User: Which surface does this minibinder cover? Its target is a bacterial bifunctional deaminase-reductase C-terminal domain-containing protein.

Target: MRKLILGLAITLDGYIEGPNGEFDWCFTDQDYGLNEFFTGIDAIFIGRKSYEVAQQYAENHPDEVIPGMPALTEYVFSKTLRSVKSGAVLLSEDVMDEARRIKEQPGKDIWLFGGATLTEAMMKEGLVDELWLSVHPILLGGGRPLFGLSDERIPLTLLKTKSYSTGLVSLHYKVNKKED

Starting binder: MTDEEKKEFWDRFNKQPLEVSRALFMVAMFGPMAYGQLNLDDYDDEQKELIDMAMAYHRDILDDPDSNLNQ

A model of the two together, with the target as the first chain:
């Protein structure tokens, strides 16, 4: 079964952006494991806005292949799009059942990239298998939290960690299901 | 990010060399994970401004109500 992996940067106190949309706390001095992550995936779950950015790029560079980027099957989650490009898959109805079916197919793992709303929905459905968090050494003190309020505690199992001389710590967790 | 700011980003994007266009796309799409792949010494001041705009675009992508599938 393919793993659905949420990968993103976060502050030590749990924020993904500052109260005014600040991102200046994110380190830019090295890869922090992104290239290794790309070797394990062949698909991405994205929303409409992400899809539209990809389409704008493709219009300007129709045959471009990004070096180092694996070929990713795009699964586009949208209530309002009517169609997507050849090779992508539009998901607009029964989307959680479709997501489960996709995870049962043969393949590499799937990058959950969707917006905060898609991420929250996938977490609530128990579809997210792993967290890959690039924890920055800062207490931001406010902003948009990665995880909203929940009535349920979700236990995690540490899979891997790596610290960097900058103080950034990469954390890989298994998301434990209720049946674990 | 407003529609006008997005239009400005793409208008300026279209004037960039391919290598810069790739970087801007990767940052707009994948945010901090792609930004960390950049060597900022390779970019001039206008291109650095565009990289900042790409990060703002990324945050706009993260807030996508059309992807709200709680039904």
């Amino acid at each position: 079964m393919r793993k659905l992996i949420l990968g993103l940067a976060i502050t030590l106190d749990g924020y993904i952006e500052g109260p005014n949309g600040e991102f200046d706390w994110c380190f830019t001095d090295q890869d922090y494991g992104l290239n290794e992550f790309f070797t394990g995936i062949d698909a991405i779950f994205i929303g409409r806005k992400s899809y539209e950015v990809a389409q704008q790029y493709a219009e300007n560079h129709p045959d471009e292949v990004i070096p180092g980027m694996p070929a990713l099957t795009e699964y586009v989650f949208s209530k309002t799009l009517r169609s997507v490009k050849s090779g992508a898959v539009l998901l607009s109805e029964d989307v959680m059942d479709e997501a489960r079916r996709i995870k049962e197919q043969p393949g590499k793992d799937i990058w959950l990239f969707g917006g905060a709303t898609l991420t929250e929905a996938m977490m609530k459905e128990g579809l997210v298998d792993e967290l890959w968090l690039s924890v920055h050494p800062i207490l931001l003190g406010g902003g948009r939290p990665l995880f909203g309020l929940s009535d349920e505690r979700i236990p995690l199992t540490l899979l891997k960690t790596k610290s960097y001389s900058t103080g950034l710590v990469s954390l890989h967790y298994k998301v434990n299901k209720k049946e674990d | 990010m407003t529609d006008e700011e997005k239009k400005e980003f793409w208008d300026r994007f279209n004037k960039q060399p391919l290598e810069v266009s790739r970087a801007l796309f990767m940052v707009a799409m994948f945010g901090p994970m792609a930004y960390g792949q950049l060597n900022l010494d390779d970019y001039d001041d206008e291109q650095k401004e565009l990289i900042d705009m790409a990060m703002a675009y990324h945050r706009d992508i993260l807030d996508d109500p059309d992807s709200n599938l709680n039904q």

Model: It covers the target helix running through Lys49, Val53 and Tyr57, neighbouring loops around Phe23, and a patch near Phe77. All structures and outcomes here are computed predictions, untested by experiment.

User: Can you tell me whether mutating binder Asn14 to Lys, Ser21 to Gln, Tyr35 to Phe and Ser67 to Phe improves or worsens binding?

Model: It improves predicted binding, so this mutant becomes the parent sequence. Phe67 trades a hydrogen bond for packing against target Phe77, Val95 and Leu118, plausibly suiting that greasy patch. Gln21 hydrogen-bonds to target His61, Phe35 adds target Phe23 and Cys26, and Lys14 gives up the bond to target Asn60. No single mutation can take the credit.

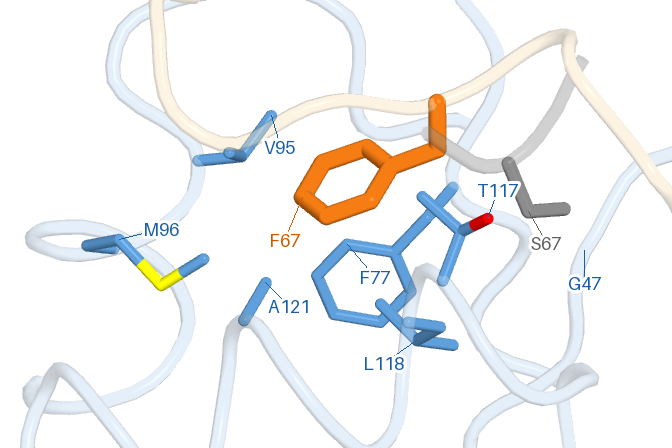
Binder Ser67 to Phe, with the old side chain gray, the new one orange, and target residues including Phe77, Val95 and Leu118 blue. Here and below, any dashes link polar atoms that lie close in one sampled model; the description keeps to bonds found in a majority of the models.

User: Gly36 to Asn and Asp60 to Asn: keep or toss, binding-wise?

Model: Toss; predicted binding worsens greatly. Asn60 still touches target Lys49 but, being neutral, loses the salt bridge. Asn36 gains packing against target Phe27, though replacing glycine may restrict the binder's loop.

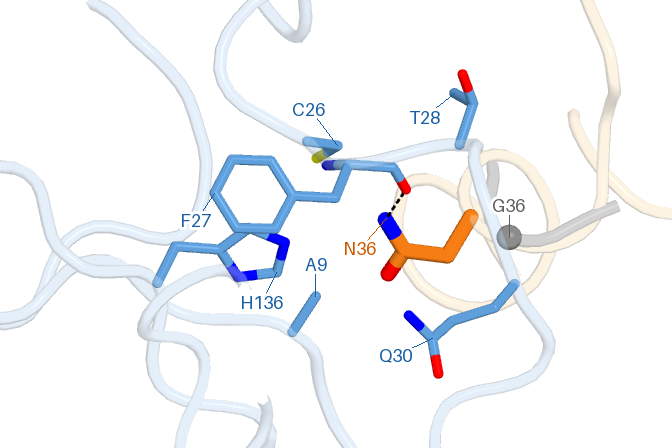
Binder Gly36 to Asn, near target Phe27, Thr28 and Gln30.

User: Indicate whether Gln21 to Met with Leu38 to Tyr raises, lowers, or preserves binding.

Model: It roughly preserves predicted binding, and the parent sequence stays. Met21 replaces the hydrogen bond to target His61 with packing, suggesting either contact serves. Tyr38, like the leucine, only grazes target Thr28.

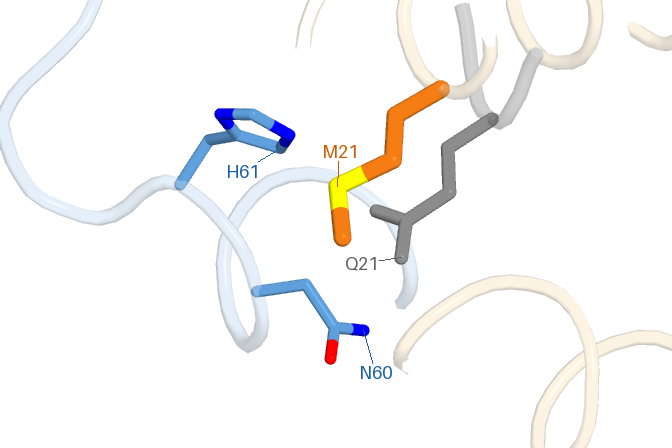
Binder Gln21 to Met, beside target Asn60 and His61.

User: Would the binder bind better or worse after Leu18 to Arg and Phe25 to Leu?

Model: Far worse, the prediction says. Leu25 keeps target Val53 and Tyr57 but misses Ala54 and Pro67, which the ring reaches. Arg18 adds a hydrogen bond to target His61 and a salt bridge to target Glu64, so the lost packing may outweigh these polar gains.

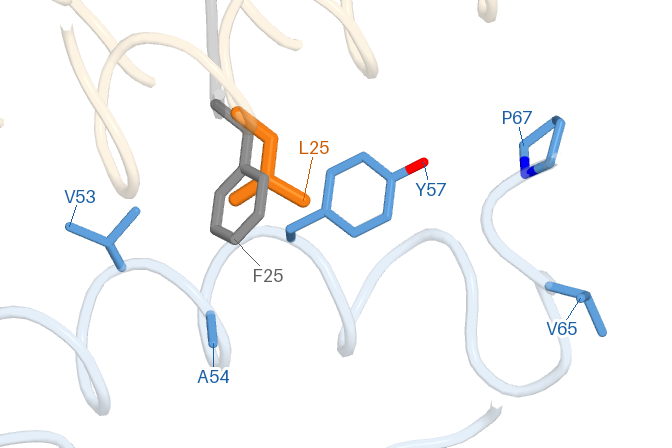
Binder Phe25 to Leu, among target Val53, Ala54, Tyr57 and Pro67.

User: Does mutating binder Gln37 to Glu and Tyr57 to Lys compromise recognition of the target?

Model: Yes, predicted recognition is severely compromised. In the parent sequence, binder Tyr57 rests against target Val53, while Gln37 skims target Leu34 and Asn35. A charge may suit that valine poorly, but neither new residue is placed reliably, so contacts cannot establish the cause.

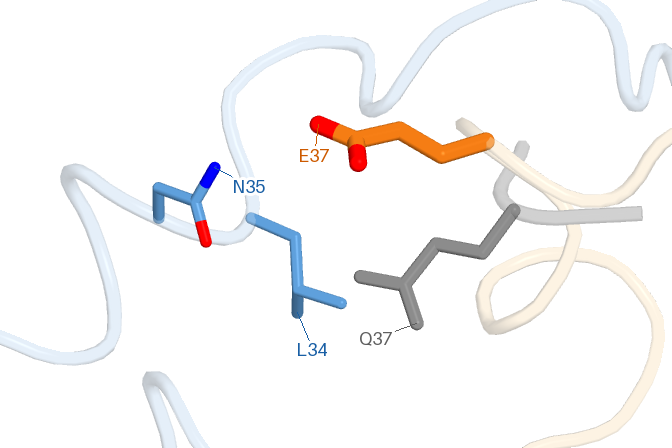
Binder Gln37 to Glu, near target Leu34 and Asn35.

User: Briefly: Phe25 to Leu plus Phe35 to Leu, and binding?

Model: Predicted binding is badly impaired. Of its four target partners, position 25 retains only Tyr57, while position 35 keeps target Thr28 but loses Phe23 and Cys26. Leucine is hydrophobic too, but probably covers less of these surfaces than a broad ring.

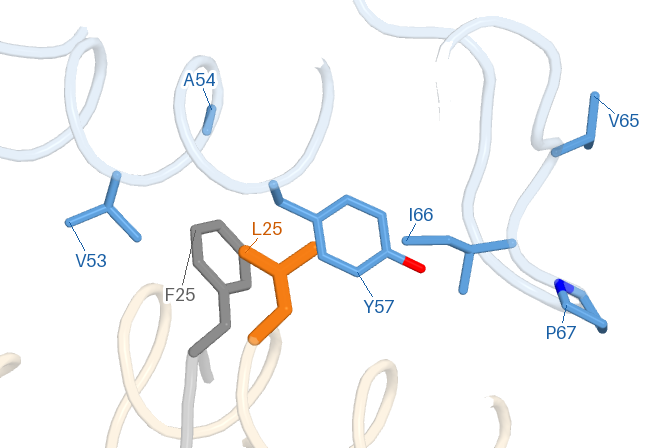
Binder Phe25 to Leu, with target Val53, Tyr57, Ile66 and Pro67.

User: Can you tell me whether Gln37 to Asn with Pro65 to Asp improves or worsens binding?

Model: It improves modelled binding, and both mutations join the parent sequence. The old residues hardly meet the target, whereas Asn37 forms a backbone-to-backbone hydrogen bond with target Thr28 and Asp65 lies against target Thr117. The loops may be settling differently, since binder Met33 also shifts from target Leu8 and Trp132 to Tyr32, Ser134 and His136.

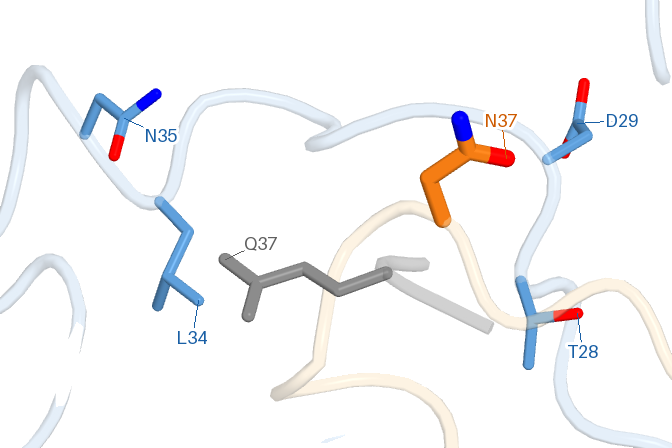
Binder Gln37 to Asn, near target Thr28, Asp29 and Leu34.

User: Phe35 to Tyr and Arg59 to Lys: keep or toss for binding?

Model: Toss; binding is predicted to worsen. Lys59 keeps the positive charge but loses the salt bridge to target Glu17 and packing against target Phe23, so arginine's reach and flat end may matter. Neither ring at position 35 makes a lasting target contact here.

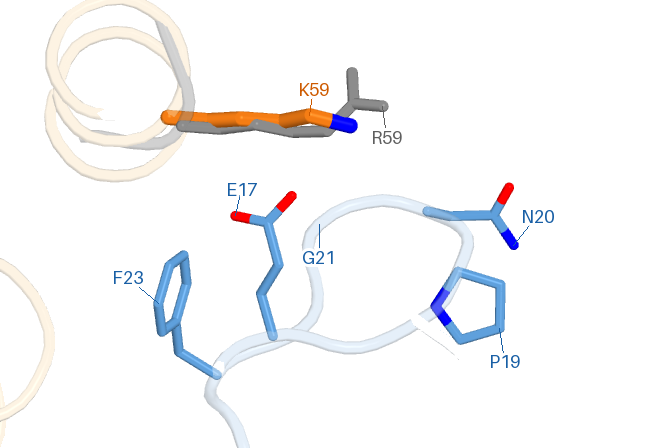
Binder Arg59 to Lys, beside target Glu17, Gly21 and Phe23.

User: Indicate whether Phe13 to Asn with Gly36 to Thr raises, lowers, or preserves binding.

Model: It leaves predicted binding about the same, so neither is adopted. Asn13 loses the ring's contacts with target Tyr57 and Asn60, though binder Trp10 picks up that tyrosine, perhaps compensating. Thr36 packs against target Gln30 and Asp31 in place of glycine's backbone hydrogen bonds.

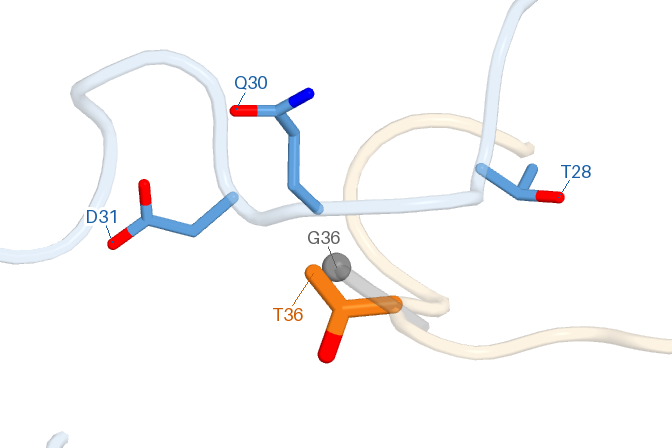
Binder Gly36 to Thr, near target Thr28, Gln30 and Asp31.

User: Would binding be better or worse after Phe67 to Ile and Gln71 to Val?

Model: Better, as computed, making this the parent sequence. Ile67 keeps target Phe77, Thr117 and Leu118 and exchanges Ala121 for Val95, so a branched side chain may fit this patch well. Position 71 only brushes the target, at Lys79 before and Asp94 now. Binder Asn68 also gains a hydrogen bond to the backbone of target Ser92. Either mutation could contribute.

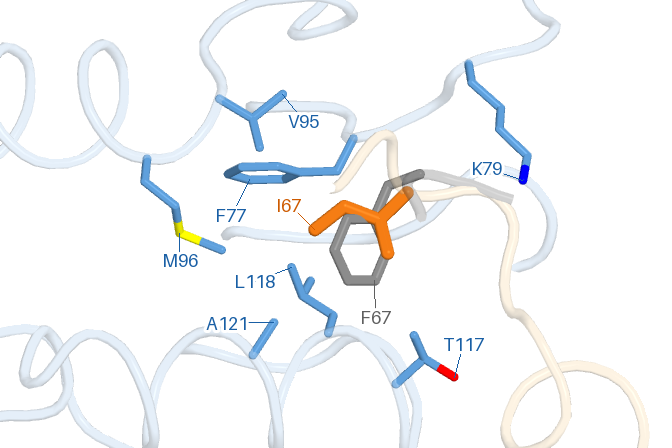
Binder Phe67 to Ile, among target Phe77, Val95, Thr117 and Leu118.

User: Do Phe35 to Tyr and Asp66 to Thr compromise recognition?

Model: Yes, modelled recognition suffers greatly. Asp66 forms a salt bridge with target Arg48 and hydrogen bonds with target Ser78, Lys79 and Thr80; Thr66 merely rests against the arginine. Losing that network is the likelier cause, although Tyr35 also shifts, from grazing target Leu34 to packing against target Phe23.

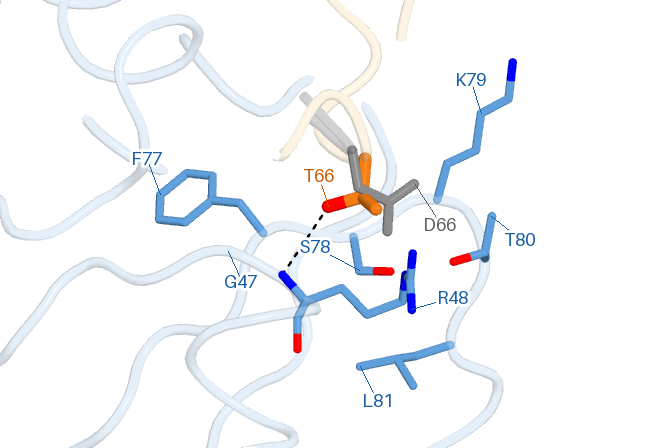
Binder Asp66 to Thr, beside target Arg48, Ser78, Lys79 and Thr80.

User: Briefly: Asn37 to Lys plus Asn68 to Asp, and binding?

Model: They sharply impair predicted binding. Asp68 loses the hydrogen bond to target Ser92 and scarcely meets target Lys79, despite their opposite charges. Aspartate lacks the amide that can donate to a backbone carbonyl, which may explain this. Lys37 loses only faint contacts around target Thr28.

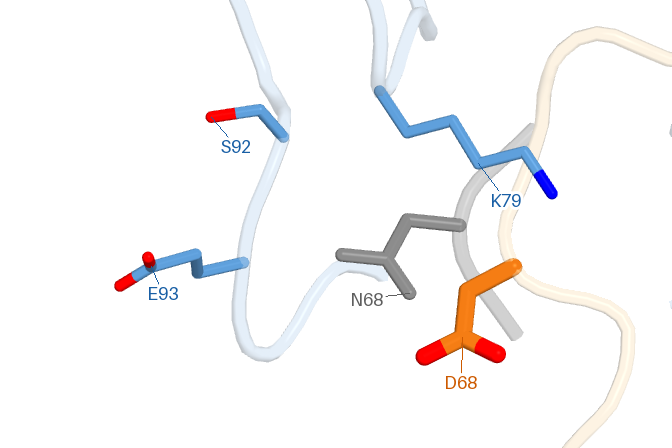
Binder Asn68 to Asp, near target Lys79, Ser92 and Glu93.

User: Can you tell me whether Leu18 to Phe with Phe25 to Ile improves or worsens binding?

Model: It greatly worsens expected binding. Ile25 holds target Tyr57 but loses Val53, Ala54 and Pro67, and Phe18 gives up packing against target His61. As with leucine, the smaller side chain at 25 seems to underfill its site, though no mutant changes that position alone.

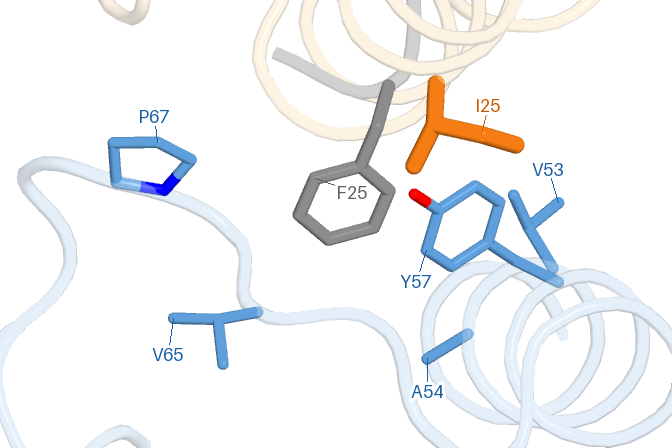
Binder Phe25 to Ile, among target Val53, Ala54, Tyr57 and Pro67.

User: Arg22 to Gln and Ile67 to Ser: keep or toss?

Model: Toss; computed binding worsens. Gln22 still touches target Pro67 but loses the salt bridge to target Glu64. Ser67 hydrogen-bonds to the backbone of target Phe77 yet no longer reaches target Val95 or Thr117. Both lost charge and reduced hydrophobic cover could matter.

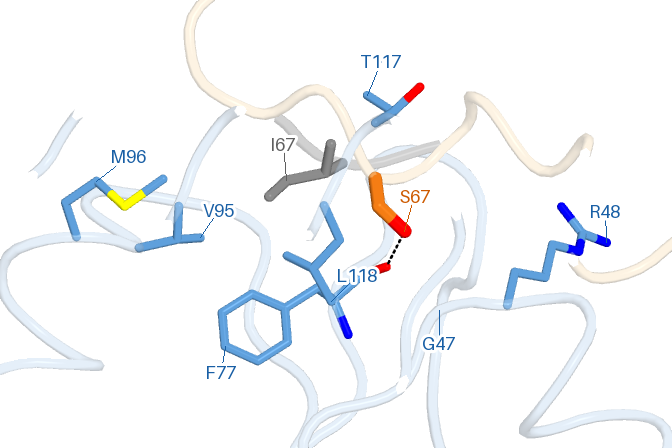
Binder Ile67 to Ser, with target Phe77, Val95, Thr117 and Leu118.

User: Indicate whether binder Met29 to Glu with Asp64 to Ala raises, lowers, or preserves binding.

Model: It lowers predicted binding steeply. Glu29 gains a hydrogen bond to target Ser50 but loses target Ile46, and its charge probably sits poorly beside target Val53. Ala64 lacks the carboxylate that hydrogen-bonds to the backbone of target Arg48 and Lys49.

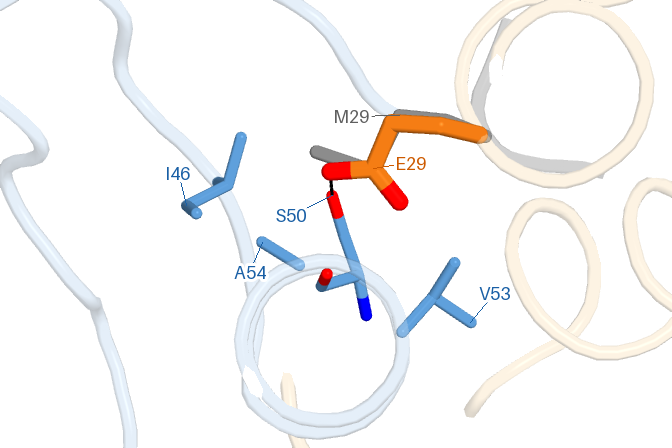
Binder Met29 to Glu, among target Ile46, Ser50, Val53 and Ala54.

User: Which design is best overall?

Model: The one carrying Asn14 to Lys, Ser21 to Gln, Tyr35 to Phe, Gln37 to Asn, Pro65 to Asp, Ser67 to Ile and Gln71 to Val. It is predicted to bind far better than the start, with a confidently modelled interface.

Final binder: MTDEEKKEFWDRFKKQPLEVQRALFMVAMFGPMAFGNLNLDDYDDEQKELIDMAMAYHRDILDDDDINLNV

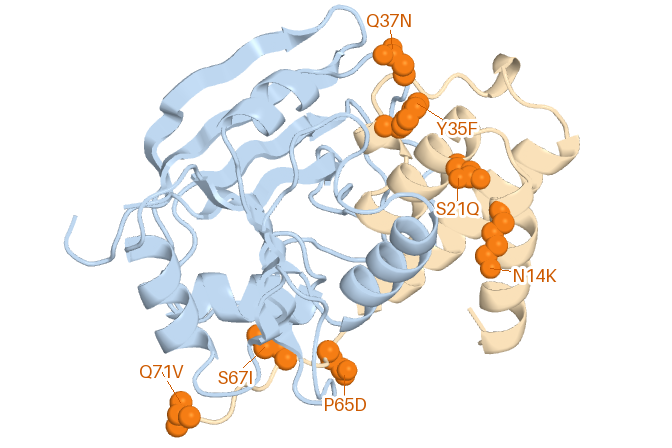
The whole final complex, with the target pale blue, the binder pale orange and side chains that differ from the start as orange spheres.

User: What does this target want from a binder?

Model: The predictions favor hydrophobic packing flanked by specific polar contacts, though grouped mutations make each position's role an inference. On the binder, they favor aromatic Phe25 and nonpolar Met29 against the target helix around Val53, and a hydrophobic residue such as isoleucine at 67 against target Phe77, Val95 and Leu118. Phenylalanine also seems preferable at binder position 35, although its shifting contacts do not explain why.

The favored charge pairs are binder Arg22 with target Glu64, and binder Asp60 with target Lys49. Binder Arg59 suits target Glu17 and Phe23, while binder Asp64, Asp66 and Asn68 supply hydrogen bonds around target Arg48, Ser78 and Ser92. Binder positions 13, 21 and 38 appear more tolerant. The predictions argue against shrinking Phe25, putting a charge at 29 or 68, or removing the carboxylates at 60, 64 and 66.